Client: The target is the bacterial bifunctional protein PyrR: MGHLNCREKATILDRDGIRRALTRIAHEIIEKNQGVDRVVLIGIRRRGVPLALRLAEKIEQIEGAEVPVGFLDITLYRDDLTRLGPQPQLSRTEVPFPVTDQTVILVDDVLYTGRTVRAALDAIMDLGRPRAIQLAALIDRGHRELPIRADYVGKNVPTSSREIISVQLEDIDGQERVVILETG

The starting minibinder is: DVEHLFRKVRRLLRELKESGKHPAKVKQLERLIDSLESSGMDEEEAIEILEVIIRYLERLAAR

Structure prediction before any mutation:
């Protein structure tokens, strides 16, 4: 879904800002888990995938140890027969390693209502019995509807109901920045 | 096309494997690529993911 009829309001992070946030998150992951021996990363599509790979790269540079990376695809389902908003559903799992007894770090670009994260948690629990599941989000924009918090946050950016956070990554978008868009 | 990108990824992985650098990451990514190829994933989605992995592999090779 595009951001039709949105105007760019402000830049939240530039290229260096994203890089510094991911570097800090990588150090925080290592510190909180006392290394990365049983750590695996799972990126939530779309933009959590390149973020997870970048985090893995930074962790490997810092620790000299490599961490597995997998992906989840959580599709927003819309029921045009109701007035309910989009409901996240798992559509694909690419996790070619065990999650049982691992610390799983979910990686997403923006934490909003928490509903996408809940769907991802369900998907992981279907794969096995992790020792722990932690969440890394580049941006926490507020408006949580579930008791779900990120363990690692790049930047907290409280937003109004008319504001949208757009994370743009070179890998997918051809740009490298985080901006606020305003609807309407 | 998607077939071209799979061939490219496997070539980059083979070159990394031969270099002796990052042997655990090569093994992990080989498993991931095998999973993606057998998954029946939509072609457009596969292309996006493969291009992300290619960029990652190119950065890894440059180190």
């Amino acid at each position: 879904m595009g951001h039709l009829n949105c105007r760019e309001k402000a830049t939240i992070l530039d290229r260096d800002g994203i890089r510094r946030a991911l570097t800090r998150i990588a150090h925080e992951i290592i510190e909180k888990n006392q290394g990365v021996d049983r750590v695996v990363l799972i990126g939530i599509r779309r933009r959590g995938v390149p973020l997870a790979l970048r985090l893995a790269e930074k962790i490997e540079q810092i620790e000299g140890a490599e961490v597995p990376v997998g992906f989840l695809d959580i599709t927003l389902y819309r029921d045009d027969l109701t007035r309910l908003g989009p409901q996240p559903q798992l559509s694909r799992t690419e996790v070619p390693f065990p999650v049982t007894d691992q610390t799983v770090i979910l990686v997403d670009d923006v934490l909003y209502t928490g509903r996408t994260v809940r769907a991802a948690l369900d998907a992981i629990m279907d794969l096995g019995r992790p020792r722990a599941i932690q969440l890394a989000a580049l941006i926490d924009r507020g408006h949580r509807e579930l008791p779900i918090r990120a363990d690692y946050v790049g930047k907290n950016v409280p937003t109004s109901s008319r504001e949208i956070i757009s994370v743009q990554l070179e890998d997918i978008d051809g740009q490298e920045r985080v901006v606020i868009l305003e609807t309407g | 096309d998607v077939e071209h990108l799979f061939r490219k990824v496997r070539r980059l992985l083979r070159e990394l494997k031969e270099s002796g650098k990052h042997p655990a990451k090569v093994k992990q990514l080989e498993r991931l690529i095998d999973s993606l190829e057998s998954s029946g994933m939509d072609e457009e989605e596969a292309i996006e993911i493969l291009e992300v992995i290619i960029r990652y592999l190119e950065r890894l090779a440059a180190r």

Consultant: Every structure and binding effect discussed here is computed, not measured.

Client: The first trial gives the binder arginine in place of His22, asparagine in place of Asp34 and aspartate in place of Glu45. What happens?

Consultant: Predicted affinity rises, making this the parent, the best design so far. His22 hydrogen-bonds to target Glu66; Arg22 rests against it and forms a salt bridge with target Glu60, plausibly suiting this acidic patch. Asp45 keeps the bridge to target Arg45, and position 34 has no stable contact either way. No single mutation can be credited.

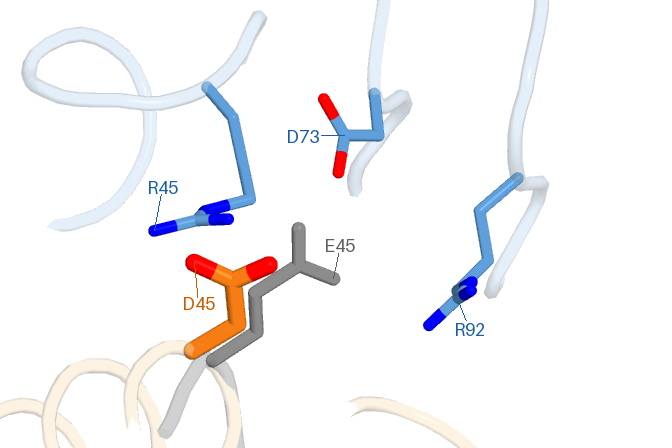
Aspartate (orange) in place of Glu45 (gray), with target Arg45, Asp73 and Arg92 (blue). The close-ups each come from a single predicted structure, whose polar contacts are dashed; a bond that most other predictions lack is treated as absent in the text.

Client: What about asparagine in place of Gln28?

Consultant: The calculation favors it, and it is carried forward. Both amides lie against target Pro68, but Asn28 adds a hydrogen bond to the backbone of target Val69 that the parent lacks. The shorter side chain probably positions its amide better.

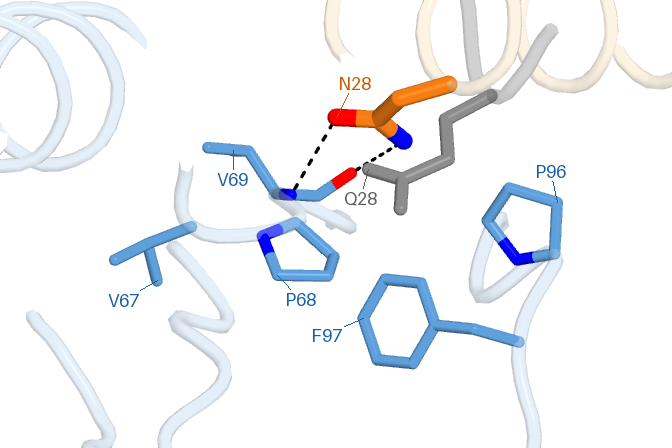
Asparagine in place of Gln28, with target Pro68 and Val69.

Client: And phenylalanine in place of Arg22, with aspartate in place of Gly40?

Consultant: Predicted affinity falls, so the parent stays. Phe22 still touches target Glu60 but loses arginine's salt bridges to Glu60 and Glu66. That loss may outweigh Asp40's new bridge to target Arg92.

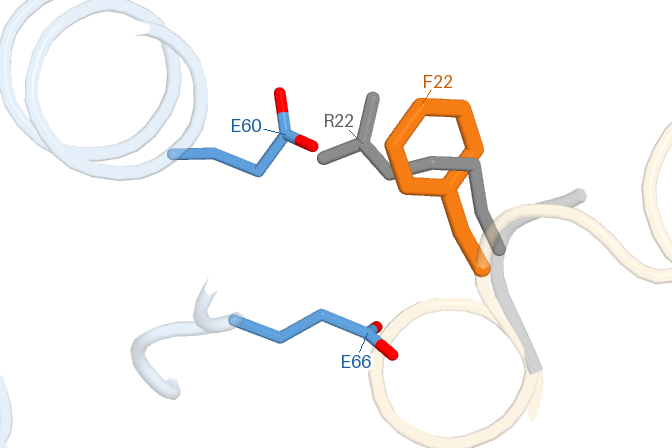
Phenylalanine in place of Arg22, with target Glu60 and Glu66.

Client: Histidine in place of Lys25, and methionine in place of Arg31?

Consultant: Predicted affinity is essentially unchanged, and neither is kept. His25 retains a backbone hydrogen bond to target Glu66 but loses lysine's bond to the target's Val67 backbone. Met31 covers target Pro96 as arginine does.

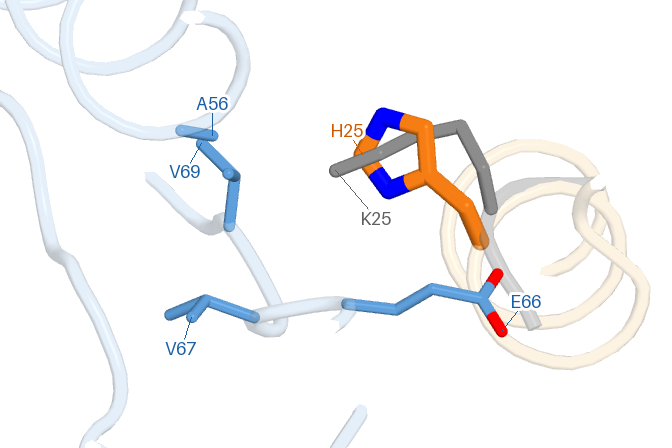
Histidine in place of Lys25, with target Glu66 and Val67.

Client: Suppose histidine in place of Lys25 comes with arginine in place of Lys21 and tyrosine in place of Arg55?

Consultant: That set is disfavored by the calculation and dropped. His25 again loses the bond to target Val67, position 21 has no lasting contact, and Tyr55 extends arginine's contact with target Asp171 to Glu170. The contacts don't clearly explain the decline.

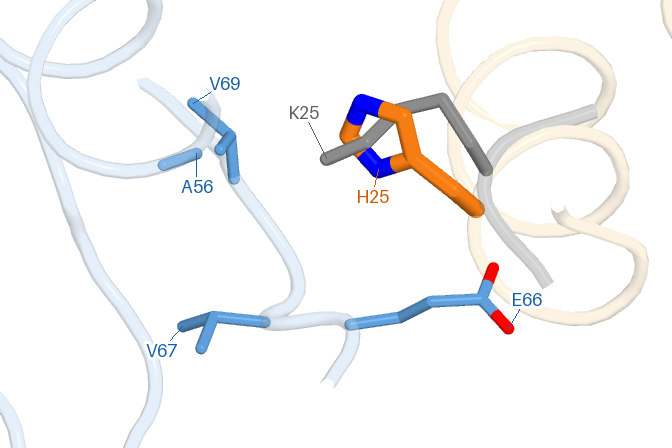
Histidine in place of Lys25, with target Ala56, Glu66, Val67 and Val69.

Client: How do lysine in place of Leu36 and valine in place of Ile53 fare?

Consultant: Predicted affinity falls sharply; the parent stands. Leu36 only grazes target Glu94, whereas Lys36 forms a salt bridge with it. Val53 loses isoleucine's faint contact with target Phe71. Reduced hydrophobic packing, perhaps within the binder too, may cost more than the bridge returns.

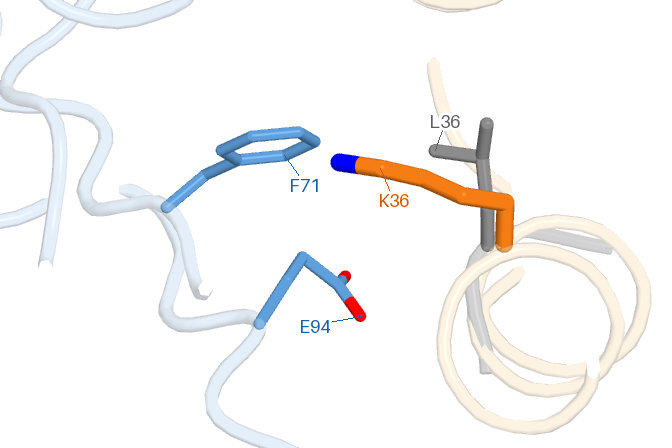
Lysine in place of Leu36, with target Phe71 and Glu94.

Client: And arginine in place of Leu36, with lysine in place of Arg63?

Consultant: The calculation strongly disfavors the pair, and it is discarded. Arg36 also bridges to target Glu94, and Lys63 preserves the bridge to target Glu57, while binder Met41 comes away from target Arg92. Two large losses suggest that position 36 tolerates positive charge poorly, though neither trial isolates it.

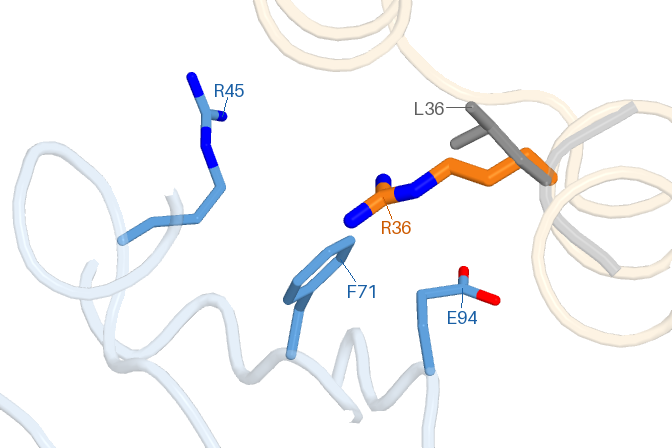
Arginine in place of Leu36, with target Arg45, Phe71 and Glu94.

Client: What of phenylalanine in place of Arg22, with aspartate in place of Glu48?

Consultant: There is a large fall in predicted affinity, so neither stays. Phe22 again gives up arginine's salt bridges. Asp48 still pairs with target Arg45 and Arg46, but loses glutamate's packing against Arg46 and Ile172, suggesting that length matters alongside charge.

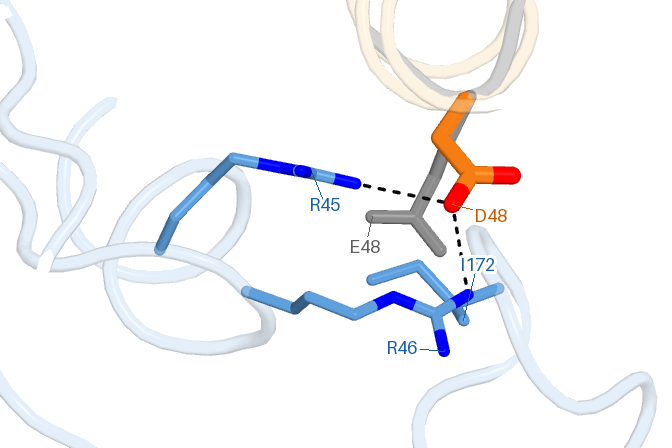
Aspartate in place of Glu48, with target Arg45, Arg46 and Ile172.

Client: What does aspartate in place of Gly40 do alone?

Consultant: Predicted affinity holds level, and the parent remains. Glycine hardly reaches target Arg92; aspartate adds a salt bridge and a backbone hydrogen bond to it, perhaps only repaying the cost of shedding water. This points to Phe22 as the liability in the third trial.

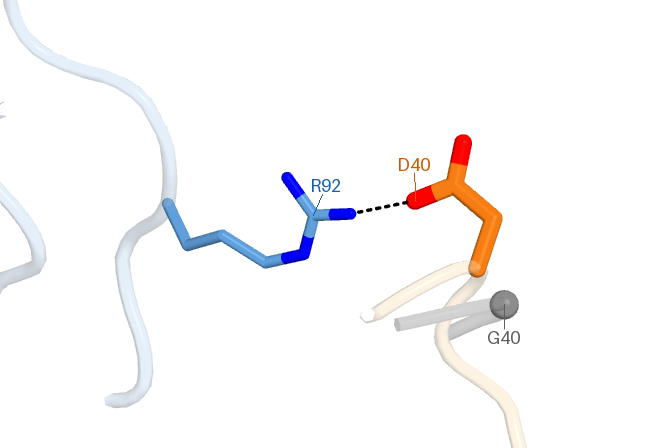
Aspartate in place of Gly40, with target Arg92.

Client: And histidine in place of Arg55?

Consultant: The calculation has no real preference, so Arg55 stays. Arginine lies against target Asp171 while histidine just brushes it, suggesting this contact contributes little.

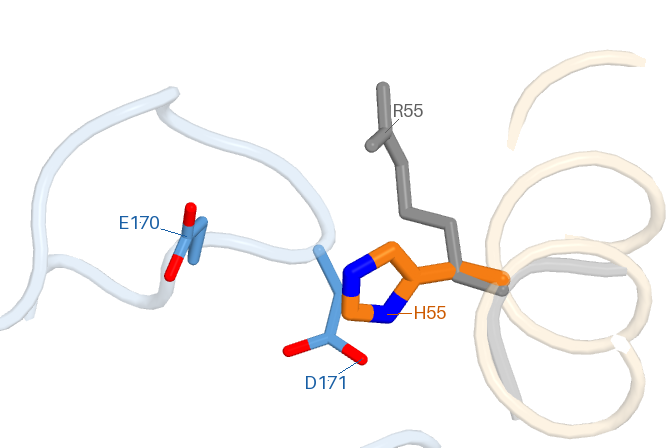
Histidine in place of Arg55, with target Glu170 and Asp171.

Client: How about glycine in place of Pro23, asparagine in place of Leu32 and methionine in place of Arg63?

Consultant: Predicted affinity falls steeply, and the set is dropped. No reliable bound arrangement emerges, so the new contacts are unknown. In the parent, Pro23 skims target Glu66, Arg63 pairs with target Glu57, and Leu32 nestles among target Phe71, Glu94 and Pro96. A polar amide in that largely hydrophobic spot is one plausible cause.

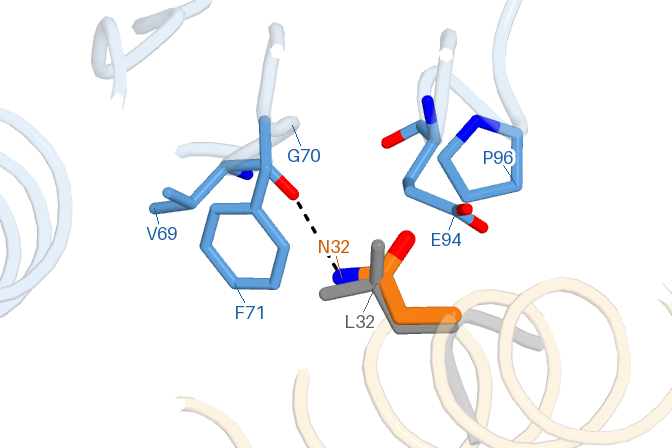
Asparagine in place of Leu32, with target Phe71, Glu94 and Pro96.

Client: What if aspartate in place of Gly40 accompanies phenylalanine in place of Tyr56?

Consultant: Predicted affinity rises, and both enter the parent. Asp40 bridges to target Arg92, while Phe56 keeps tyrosine's contacts with target Leu53 and Glu57. Since Asp40 alone is neutral, Phe56 or the combination seems responsible. A ring without the hydroxyl may better suit Leu53, though the contacts don't show why.

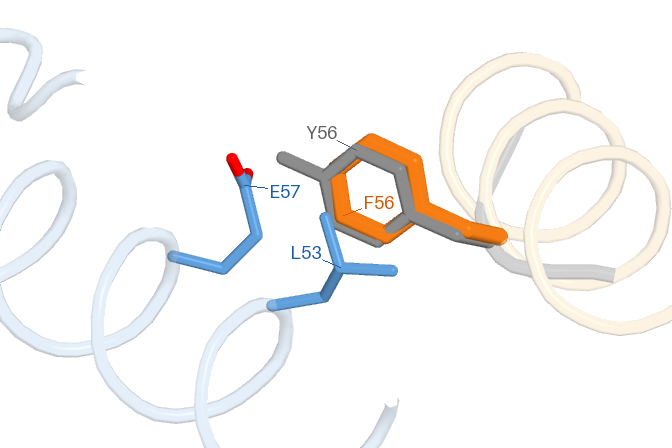
Phenylalanine in place of Tyr56, with target Leu53 and Glu57.

Client: Glutamine in place of Asn28, with glycine in place of Ser35?

Consultant: This is disfavored by the calculation and set aside. Gln28 still touches target Pro68 but loses the bond to the target's Val69 backbone, and Gly35 loses serine's hydrogen bond to target Glu94. The result fits the earlier preference for Asn28.

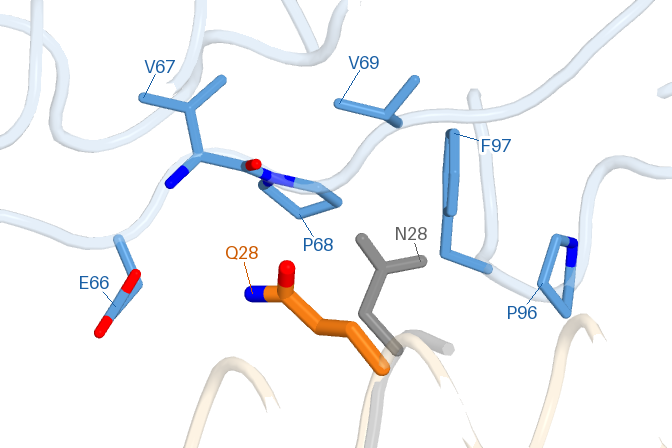
Glutamine in place of Asn28, with target Pro68 and Val69.

Client: What follows from tyrosine in place of Arg22, tyrosine in place of Ser35 and proline in place of Arg55?

Consultant: Predicted affinity falls a long way, leaving the parent unchanged. The modelled complex is too uncertain to read. Tyrosines cannot reproduce Arg22's salt bridges, now to target Glu57 and Glu66, and may crowd Ser35's partner, target Glu94. Arg55 scarcely meets the target here, but proline could distort its helix. Any of these might contribute.

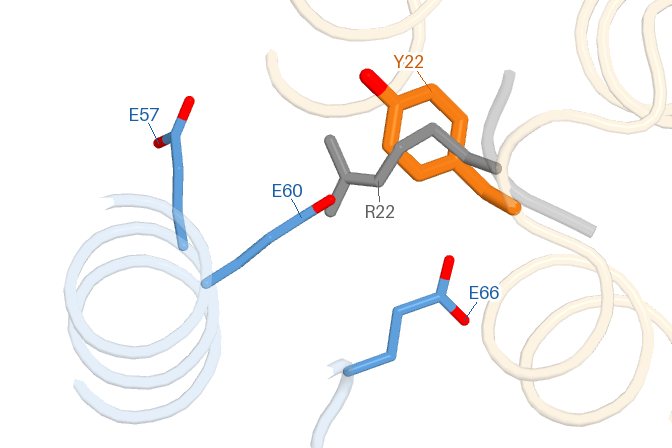
Tyrosine in place of Arg22, with target Glu57, Glu60 and Glu66.

Client: And arginine in place of Ala24, methionine in place of Arg31 and alanine in place of Val52?

Consultant: The calculation heavily disfavors them, and none is kept. Arg24 maintains contact with target Glu66, adding a backbone hydrogen bond, and Met31 stays on target Pro96. Ala52 loses valine's snug fit against target Pro50 and Ile172. That is a likely cause, although binder Arg22 also changes salt-bridge partners.

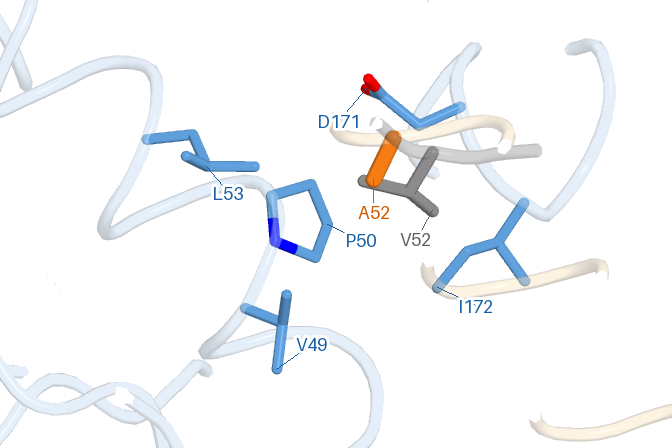
Alanine in place of Val52, with target Pro50, Leu53, Asp171 and Ile172.

Client: What about histidine in place of Lys25, with glycine in place of Ser35?

Consultant: Predicted affinity stays about the same, so the parent is retained. Hydrogen bonds to target Val67 and Glu94 disappear, while His25 gains a backbone bond to target Glu66. Ser35 therefore looks dispensable, which further implicates Gln28 in the earlier loss.

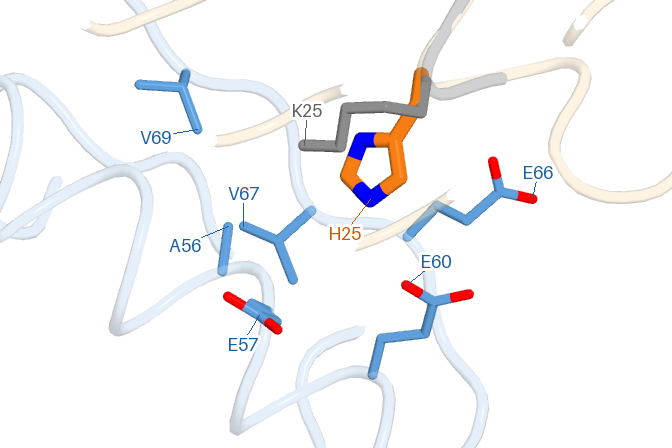
Histidine in place of Lys25, with target Glu60, Glu66 and Val67.

Client: Which design is best overall?

Consultant: The one from the twelfth trial: DVEHLFRKVRRLLRELKESGKRPAKVKNLERLINSLESSDMDEEDAIEILEVIIRFLERLAAR

It carries Arg22, Asn28, Asn34, Asp40, Asp45 and Phe56. Its predicted affinity is far above the starting design's, and its interface is modelled with confidence.

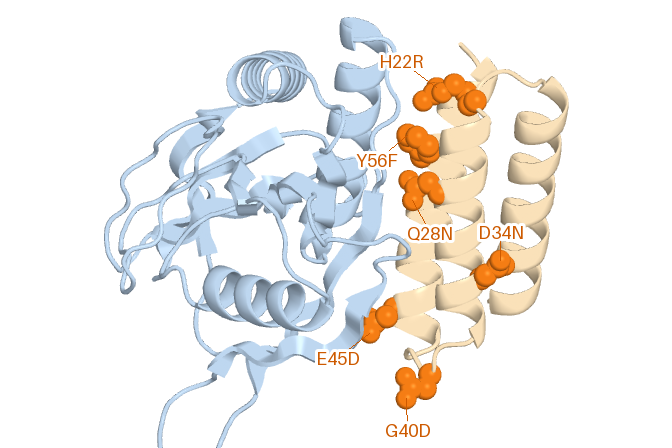
The final complex, with the target pale blue, the binder pale orange and side chains that differ from the start as orange spheres.

Client: So what does this target want from a binder?

Consultant: The predictions favor a hydrophobic center on the binder's second and third helices: Leu32 against target Phe71 and Pro96, Ile49 against Phe71, Val52 against Pro50 and Ile172, and Phe56 against Leu53. Ile49 is untested, and the evidence for the others comes from combined mutations.

Around that center, they favor a short amide at binder position 28 for the target's Val69 backbone, arginine at 22 for the glutamate patch, and acids at 45 and 48 for target Arg45, with glutamate's length at 48 to lie against Arg46 and Ile172. The binder appears to tolerate His25, Met31, Gly35 and His55.

The calculation disfavors designs with an aromatic ring at 22, positive charge at 36, a polar residue at 32, shorter side chains at 48 or 52, or proline at 55, though each comes with other mutations. An extra salt bridge does not by itself guarantee higher predicted affinity.